Q: A methionine lies exposed in a greasy strip along the helices of this target, a peptidase from an unclassified Mesorhizobium. A 65-residue minibinder is modelled against it.

Target: MPSAIQKNWEVFLAGVSAHEKVHGATIVDMARRIEAATVGLTVPDDPKCSKIRVEMTKRLSALSQAQRQASRDFDRVELGQGGNLQKLILALVNGG

Starting binder: MSQEEFLKELRKFIRFIISLIEDGGKSPTEVFEEAREFAEENSNNPSEGLLFEFLELFYDIFSLS

Predicted complex (target, then binder):
């Protein structure tokens, strides 16, 4: 493969990888928020842990929805006018 | 199992997920596959149901990425 073409693909893929690492970091942040929310948490009258399961499902669902929205907003900015993914795509298709 | 024991197991699962991303560099899809594999390998463990339960809890997270 010609060196210039391979280098352009390598730059593009590295940029996409950096973008995906931001998504990974937001998932880690959400997971740490769930972990923190469990410290000292109790639900009364719950001998089978059925109520605490419902509570954790609610908390995870709420944090997951917020993380999904943040990820969609990040993608919109990155692919939109002046975004980093848009710049990477334009550089690739325009030869650098 | 007490509520604290339940939450302690959940925190262990969360830390496992975090380590796969931060230390292993794994994509969300790879994380889900490895967590499922781990749960299957521990199928005869009394806590096997907990691991599958936690996977269901985190399913929405992995399906977006």
């Amino acid at each position: 493969m010609p060196s210039a073409i391979q280098k352009n693909w390598e730059v593009f893929l590295a940029g996409v990888s950096a973008h995906e690492k931001v998504h990974g970091a937001t998932i880690v942040d959400m997971a740490r928020r769930i972990e923190a929310a469990t410290v000292g948490l109790t639900v009364p009258d719950d001998p089978k842990c059925s109520k605490i399961r419902v509570e954790m499902t609610k908390r995870l669902s709420a944090l997951s929805q917020a993380q999904r929205q943040a990820s969609r907003d990040f993608d919109r900015v990155e692919l939109g006018q002046g975004g980093n993914l848009q710049k990477l795509i334009l550089a690739l298709v325009n030869g650098g | 199992m007490s509520q604290e024991e339940f939450l302690k197991e959940l925190r262990k699962f969360i830390r496992f997920i975090i380590s796969l991303i931060e230390d292993g560099g794994k994509s969300p899809t790879e994380v889900f596959e490895e967590a499922r594999e781990f749960a299957e390998e521990n199928s005869n463990n009394p806590s096997e149901g907990l691991l599958f339960e936690f996977l269901e809890l985190f399913y929405d997270i992995f399906s977006l990425s």

A: Every replacement is in the binder, and all structures and outcomes are computed, not measured.

Q: How do phenylalanine in place of Leu7, methionine in place of Phe58, glutamine in place of Ile61 and tyrosine in place of Leu64 affect affinity?

A: Predicted affinity decreases. Position 58 loses target Ile34 and Leu60, while Gln61 trades packing on target Ile27 and Met30 for hydrogen bonds. No single replacement can be blamed.

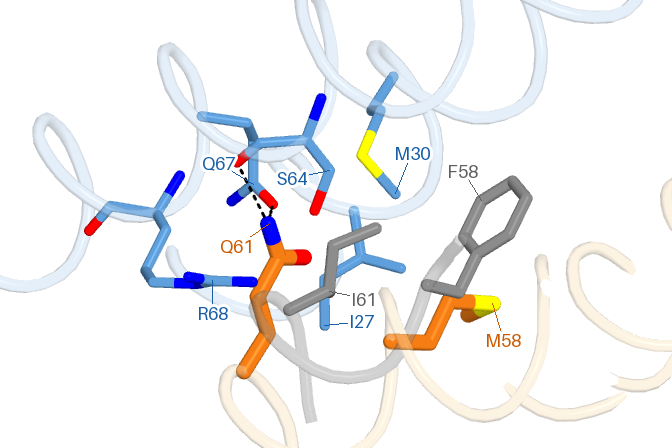
Glutamine at 61 and methionine at 58 near target Ile27, Met30 and Gln67, with old side chains gray, new ones orange and target residues blue. Throughout, dashed lines are the polar contacts of just the one model drawn; a bond that most other predictions lack is treated as absent in the text.

Q: What do leucine in place of Ile14, lysine in place of Phe38 and leucine in place of Phe58 do to the interaction?

A: Nothing notable is predicted, so the baseline stays. Leu14 keeps target Ala31, Ile34 and Glu35, and position 38 remains off the interface. Leu58 loses contact, suggesting that ring is dispensable.

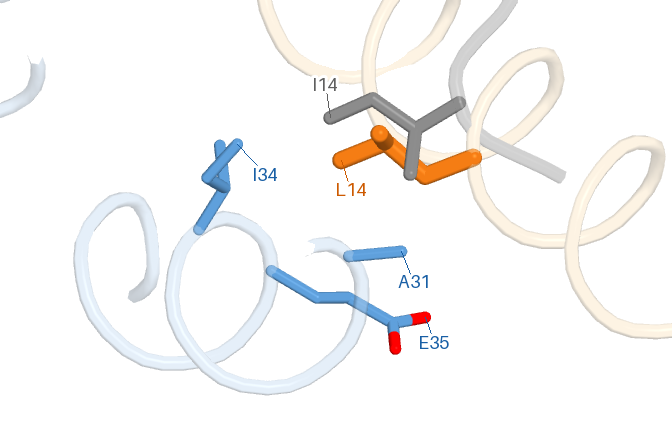
Leucine at 14 beside target Ala31, Ile34 and Glu35.

Q: Is binding better or worse with methionine in place of Phe6, arginine in place of Ile14, leucine in place of Ile18 and valine in place of Leu64?

A: Far worse, in the prediction, and the binder cannot be placed reliably. Arginine's charge may suit the largely nonpolar patch around target Ala31 and Ile34 poorly.

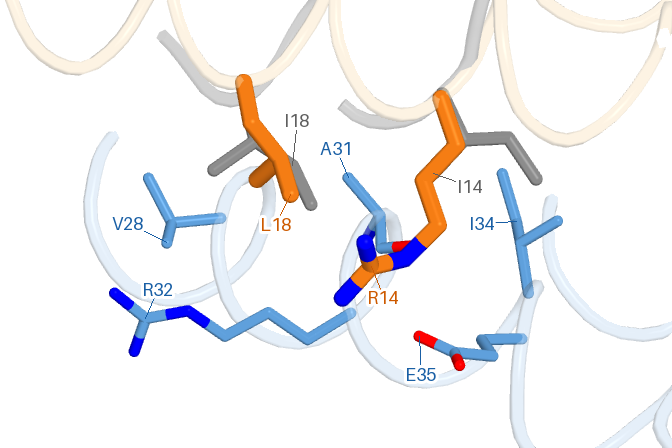
Arginine at 14 and leucine at 18 with target Val28, Ala31 and Ile34.

Q: Do tyrosine in place of Phe6, valine in place of Leu57, leucine in place of Phe58 and aspartate in place of Leu64 hurt or help?

A: They are predicted to help, and this variant becomes the baseline. Tyr6 adds target Cys49 to Ile52 and Arg53, and Val57 shifts onto target Met30 and Ser64. Asp64 forms a salt bridge with target Arg72, plausibly suiting this arginine-rich end.

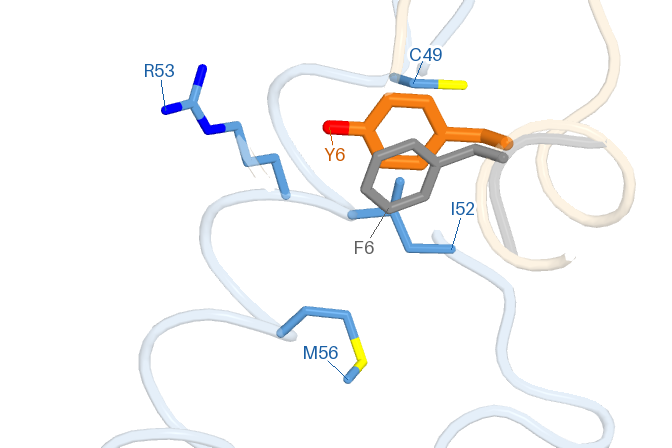
Tyrosine at 6 beside target Cys49, Ile52 and Arg53.

Q: What happens to affinity with aspartate in place of Tyr6, leucine in place of Gly49, asparagine in place of Asp60 and leucine in place of Phe62?

A: Computed affinity falls sharply. Asp6 pairs with target Arg53 but gives up the ring's packing, while binder Glu53 loses that arginine. Neutral Asn60 forfeits the salt bridge to target Arg68.

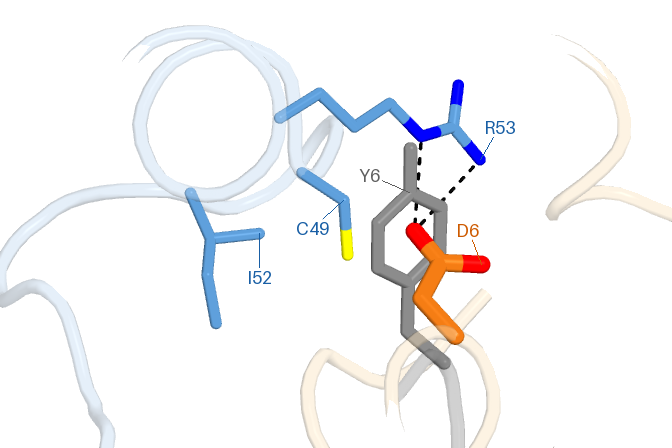
Aspartate at 6 with target Cys49, Ile52 and Arg53.

Q: What do valine in place of Ile14, lysine in place of Arg15 and tryptophan in place of Phe62 do?

A: They loosen the modelled interaction. Lys15 preserves the salt bridge to target Glu35 and Trp62 adds target Gly24, but the shorter Val14 reaches only target Ala31. Binder Glu53 also loses its salt bridge.

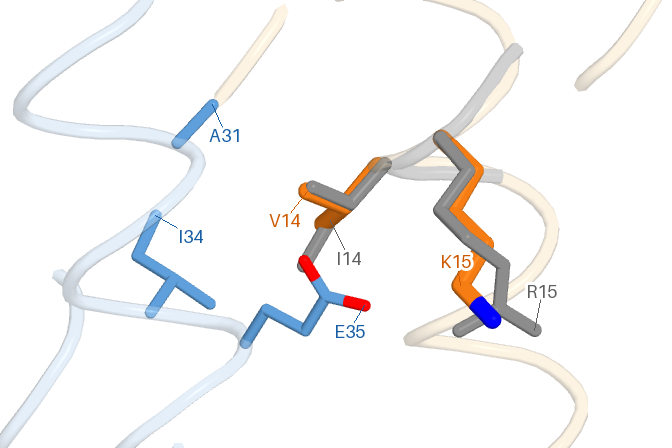
Valine at 14 and lysine at 15 near target Ala31, Ile34 and Glu35.

Q: Would a variant with lysine in place of Phe38 and serine in place of Ile61 bind better or worse?

A: Better, by prediction, and both carry forward. Ser61 gives up some packing but keeps target Ile27 and hydrogen-bonds to target Gln67. A small polar group may suit this border between greasy and polar surface, though Lys38 could contribute indirectly.

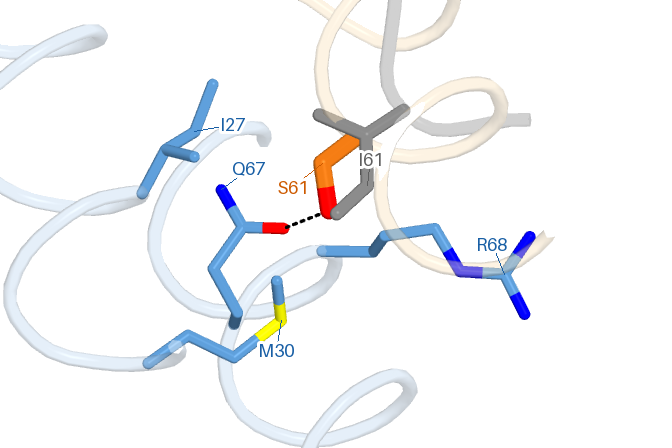
Serine at 61 with target Ile27, Met30 and Gln67.

Q: Do threonine in place of Ser27, asparagine in place of Pro46 and proline in place of Leu50 hurt or help?

A: They are predicted to hurt badly. The two loop positions make no lasting contact either way, but Pro50 loses leucine's packing on target Arg53 and Met56. Lacking a backbone NH, proline may also disturb the third helix.

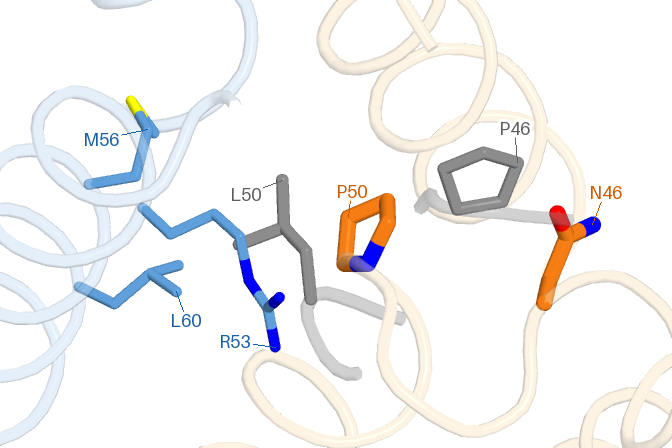
Proline at 50 and asparagine at 46 with target Arg53 and Met56.

Q: How does affinity respond to isoleucine in place of Leu7, proline in place of Glu22 and alanine in place of Glu53?

A: Predicted affinity drops steeply. Ile7 loses target Leu41 and Met56. Removing the glutamates costs salt bridges to target Arg32 and Arg53, plus a hydrogen bond to target Thr57.

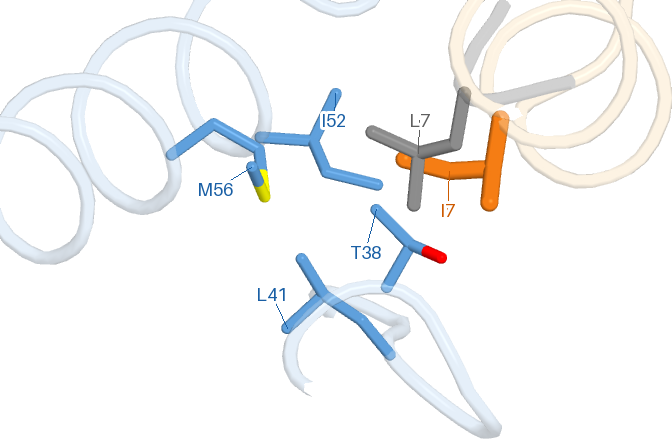
Isoleucine at 7 with target Thr38, Leu41, Ile52 and Met56.

Q: What do methionine in place of Leu10, valine in place of Ile14, glutamine in place of Glu53 and glycine in place of Phe54 do?

A: The computed interaction loosens. Met10 gains packing and Val14 keeps its partners this time, but Gly54 loses target Ile34. Gln53 hydrogen-bonds to target Arg53 without the charge pairing, which may matter.

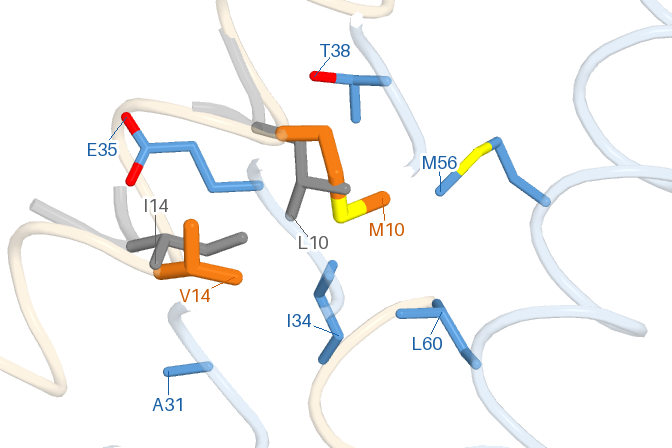
Valine at 14 and methionine at 10 near target Ile34 and Leu60.

Q: Is binding better or worse with leucine in place of Ile14, valine in place of Leu50, isoleucine in place of Val57 and aspartate in place of Ser61?

A: Modelled binding is worse. Val50 no longer reaches target Met56, and Ile57 moves from target Met30 to Leu60. Asp61 exchanges target Ile27 and Gln67 for Ser64 and Arg68.

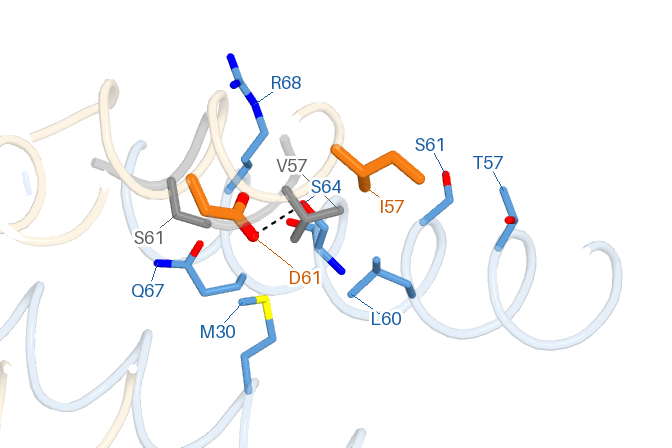
Aspartate at 61 and isoleucine at 57 near target Leu60, Ser64 and Arg68.

Q: Do glutamate in place of Gln3, alanine in place of Leu7 and glutamine in place of Leu50 hurt or help?

A: They hurt greatly in the prediction, leaving no trustworthy arrangement. Both leucines pack on target Met56 in the baseline, so their loss probably uncovers it. Glutamate may also repel target Asp46, Gln3's hydrogen-bond partner.

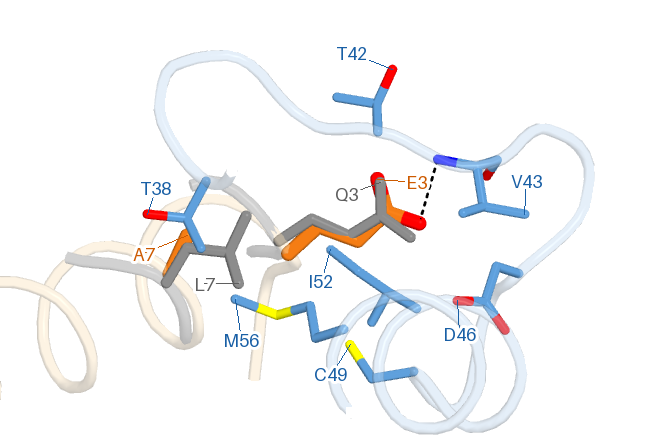
Glutamate at 3 and alanine at 7 with target Asp46, Ile52 and Met56.

Q: How do proline in place of Ser47 and proline in place of Leu50 affect affinity?

A: Expected affinity plunges. Pro50 touches target Arg53 but loses Met56, and two prolines may distort the start of the third helix.

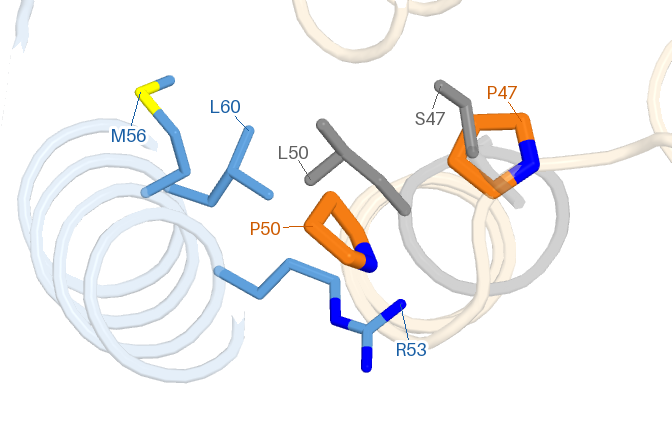
Prolines at 47 and 50 with target Arg53 and Met56.

Q: What do valine in place of Ile21 and methionine in place of Leu50 do?

A: The predicted interaction holds, and the baseline stays. Val21 keeps target Val28 and adds Gly24. Met50 merely grazes target Arg53, so losing Met56 here seems tolerable, pointing toward backbone disruption in the proline variants.

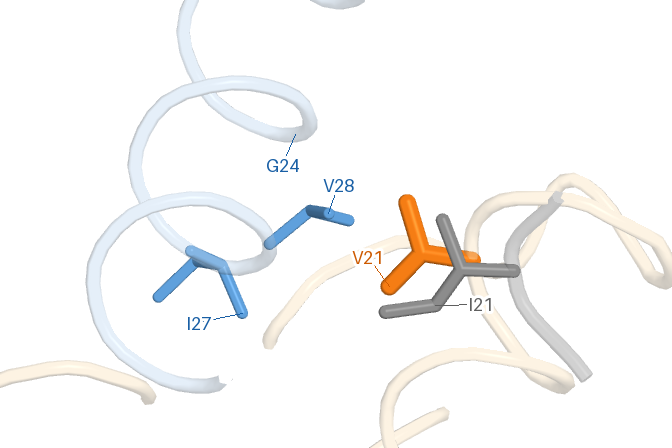
Valine at 21 beside target Gly24, Ile27 and Val28.

Q: Is binding better or worse with glutamate in place of Lys12, leucine in place of Ile14 and lysine in place of Asp23?

A: Predicted binding improves, making this the baseline. Leu14 keeps the same partners, and positions 12 and 23 stay off the interface. Binder Phe54 gains target Met30, but the contacts offer little explanation.

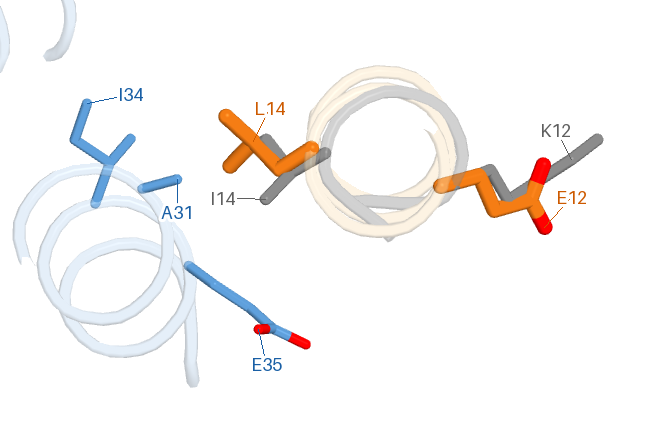
Leucine at 14 and glutamate at 12 with target Ala31, Ile34 and Glu35.

Q: Do phenylalanine in place of Leu14 and glutamate in place of Asp64 hurt or help?

A: They are predicted to hurt. Glu64 pairs with target Arg72 as well as Arg68, but Phe14 swaps target Glu35 for Leu60. Its bulk may shift the first helix, where Tyr6 and Glu22 lose some packing.

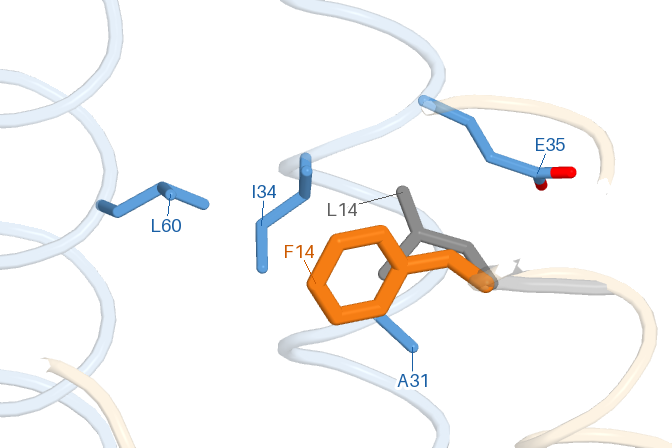
Phenylalanine at 14 with target Ala31, Ile34 and Leu60.

Q: Which design is best overall?

A: The baseline carrying Tyr6, Glu12, Leu14, Lys23, Lys38, Val57, Leu58, Ser61 and Asp64, predicted to bind far better than the start.

Final binder: MSQEEYLKELREFLRFIISLIEKGGKSPTEVFEEAREKAEENSNNPSEGLLFEFLEVLYDSFSDS

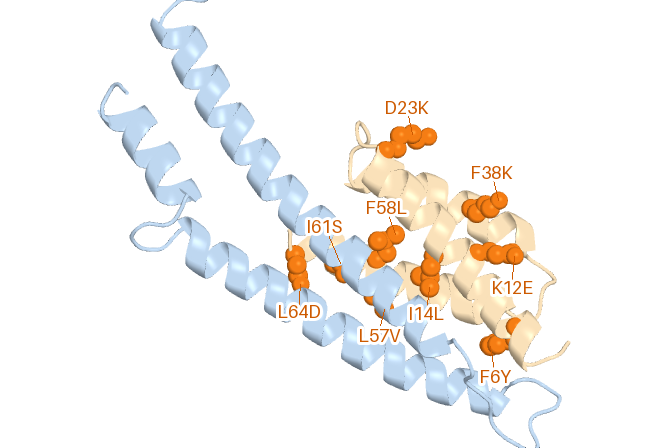
The final complex, target pale blue and binder pale orange, with side chains that differ from the start as orange spheres.

Q: What does this target want from a binder?

A: Most replacements come in groups, so these are inferences. The predictions favor nonpolar side chains along the target's greasy strip: an aromatic at binder position 6, leucine at 7, medium aliphatics at 14, 18 and 21, leucine or methionine at 50, phenylalanine at 54 and valine at 57.

Around it, they favor binder Gln3 against target Asp46, Arg15 against target Glu35, Ser61 against target Gln67, and acids at binder positions 22, 53 and 64 facing target Arg32, Arg53 and Arg68. They disfavor proline in the binding helices, charge or extra bulk at 14, shrinking 6, 7 or 54, and neutralizing binder Glu53.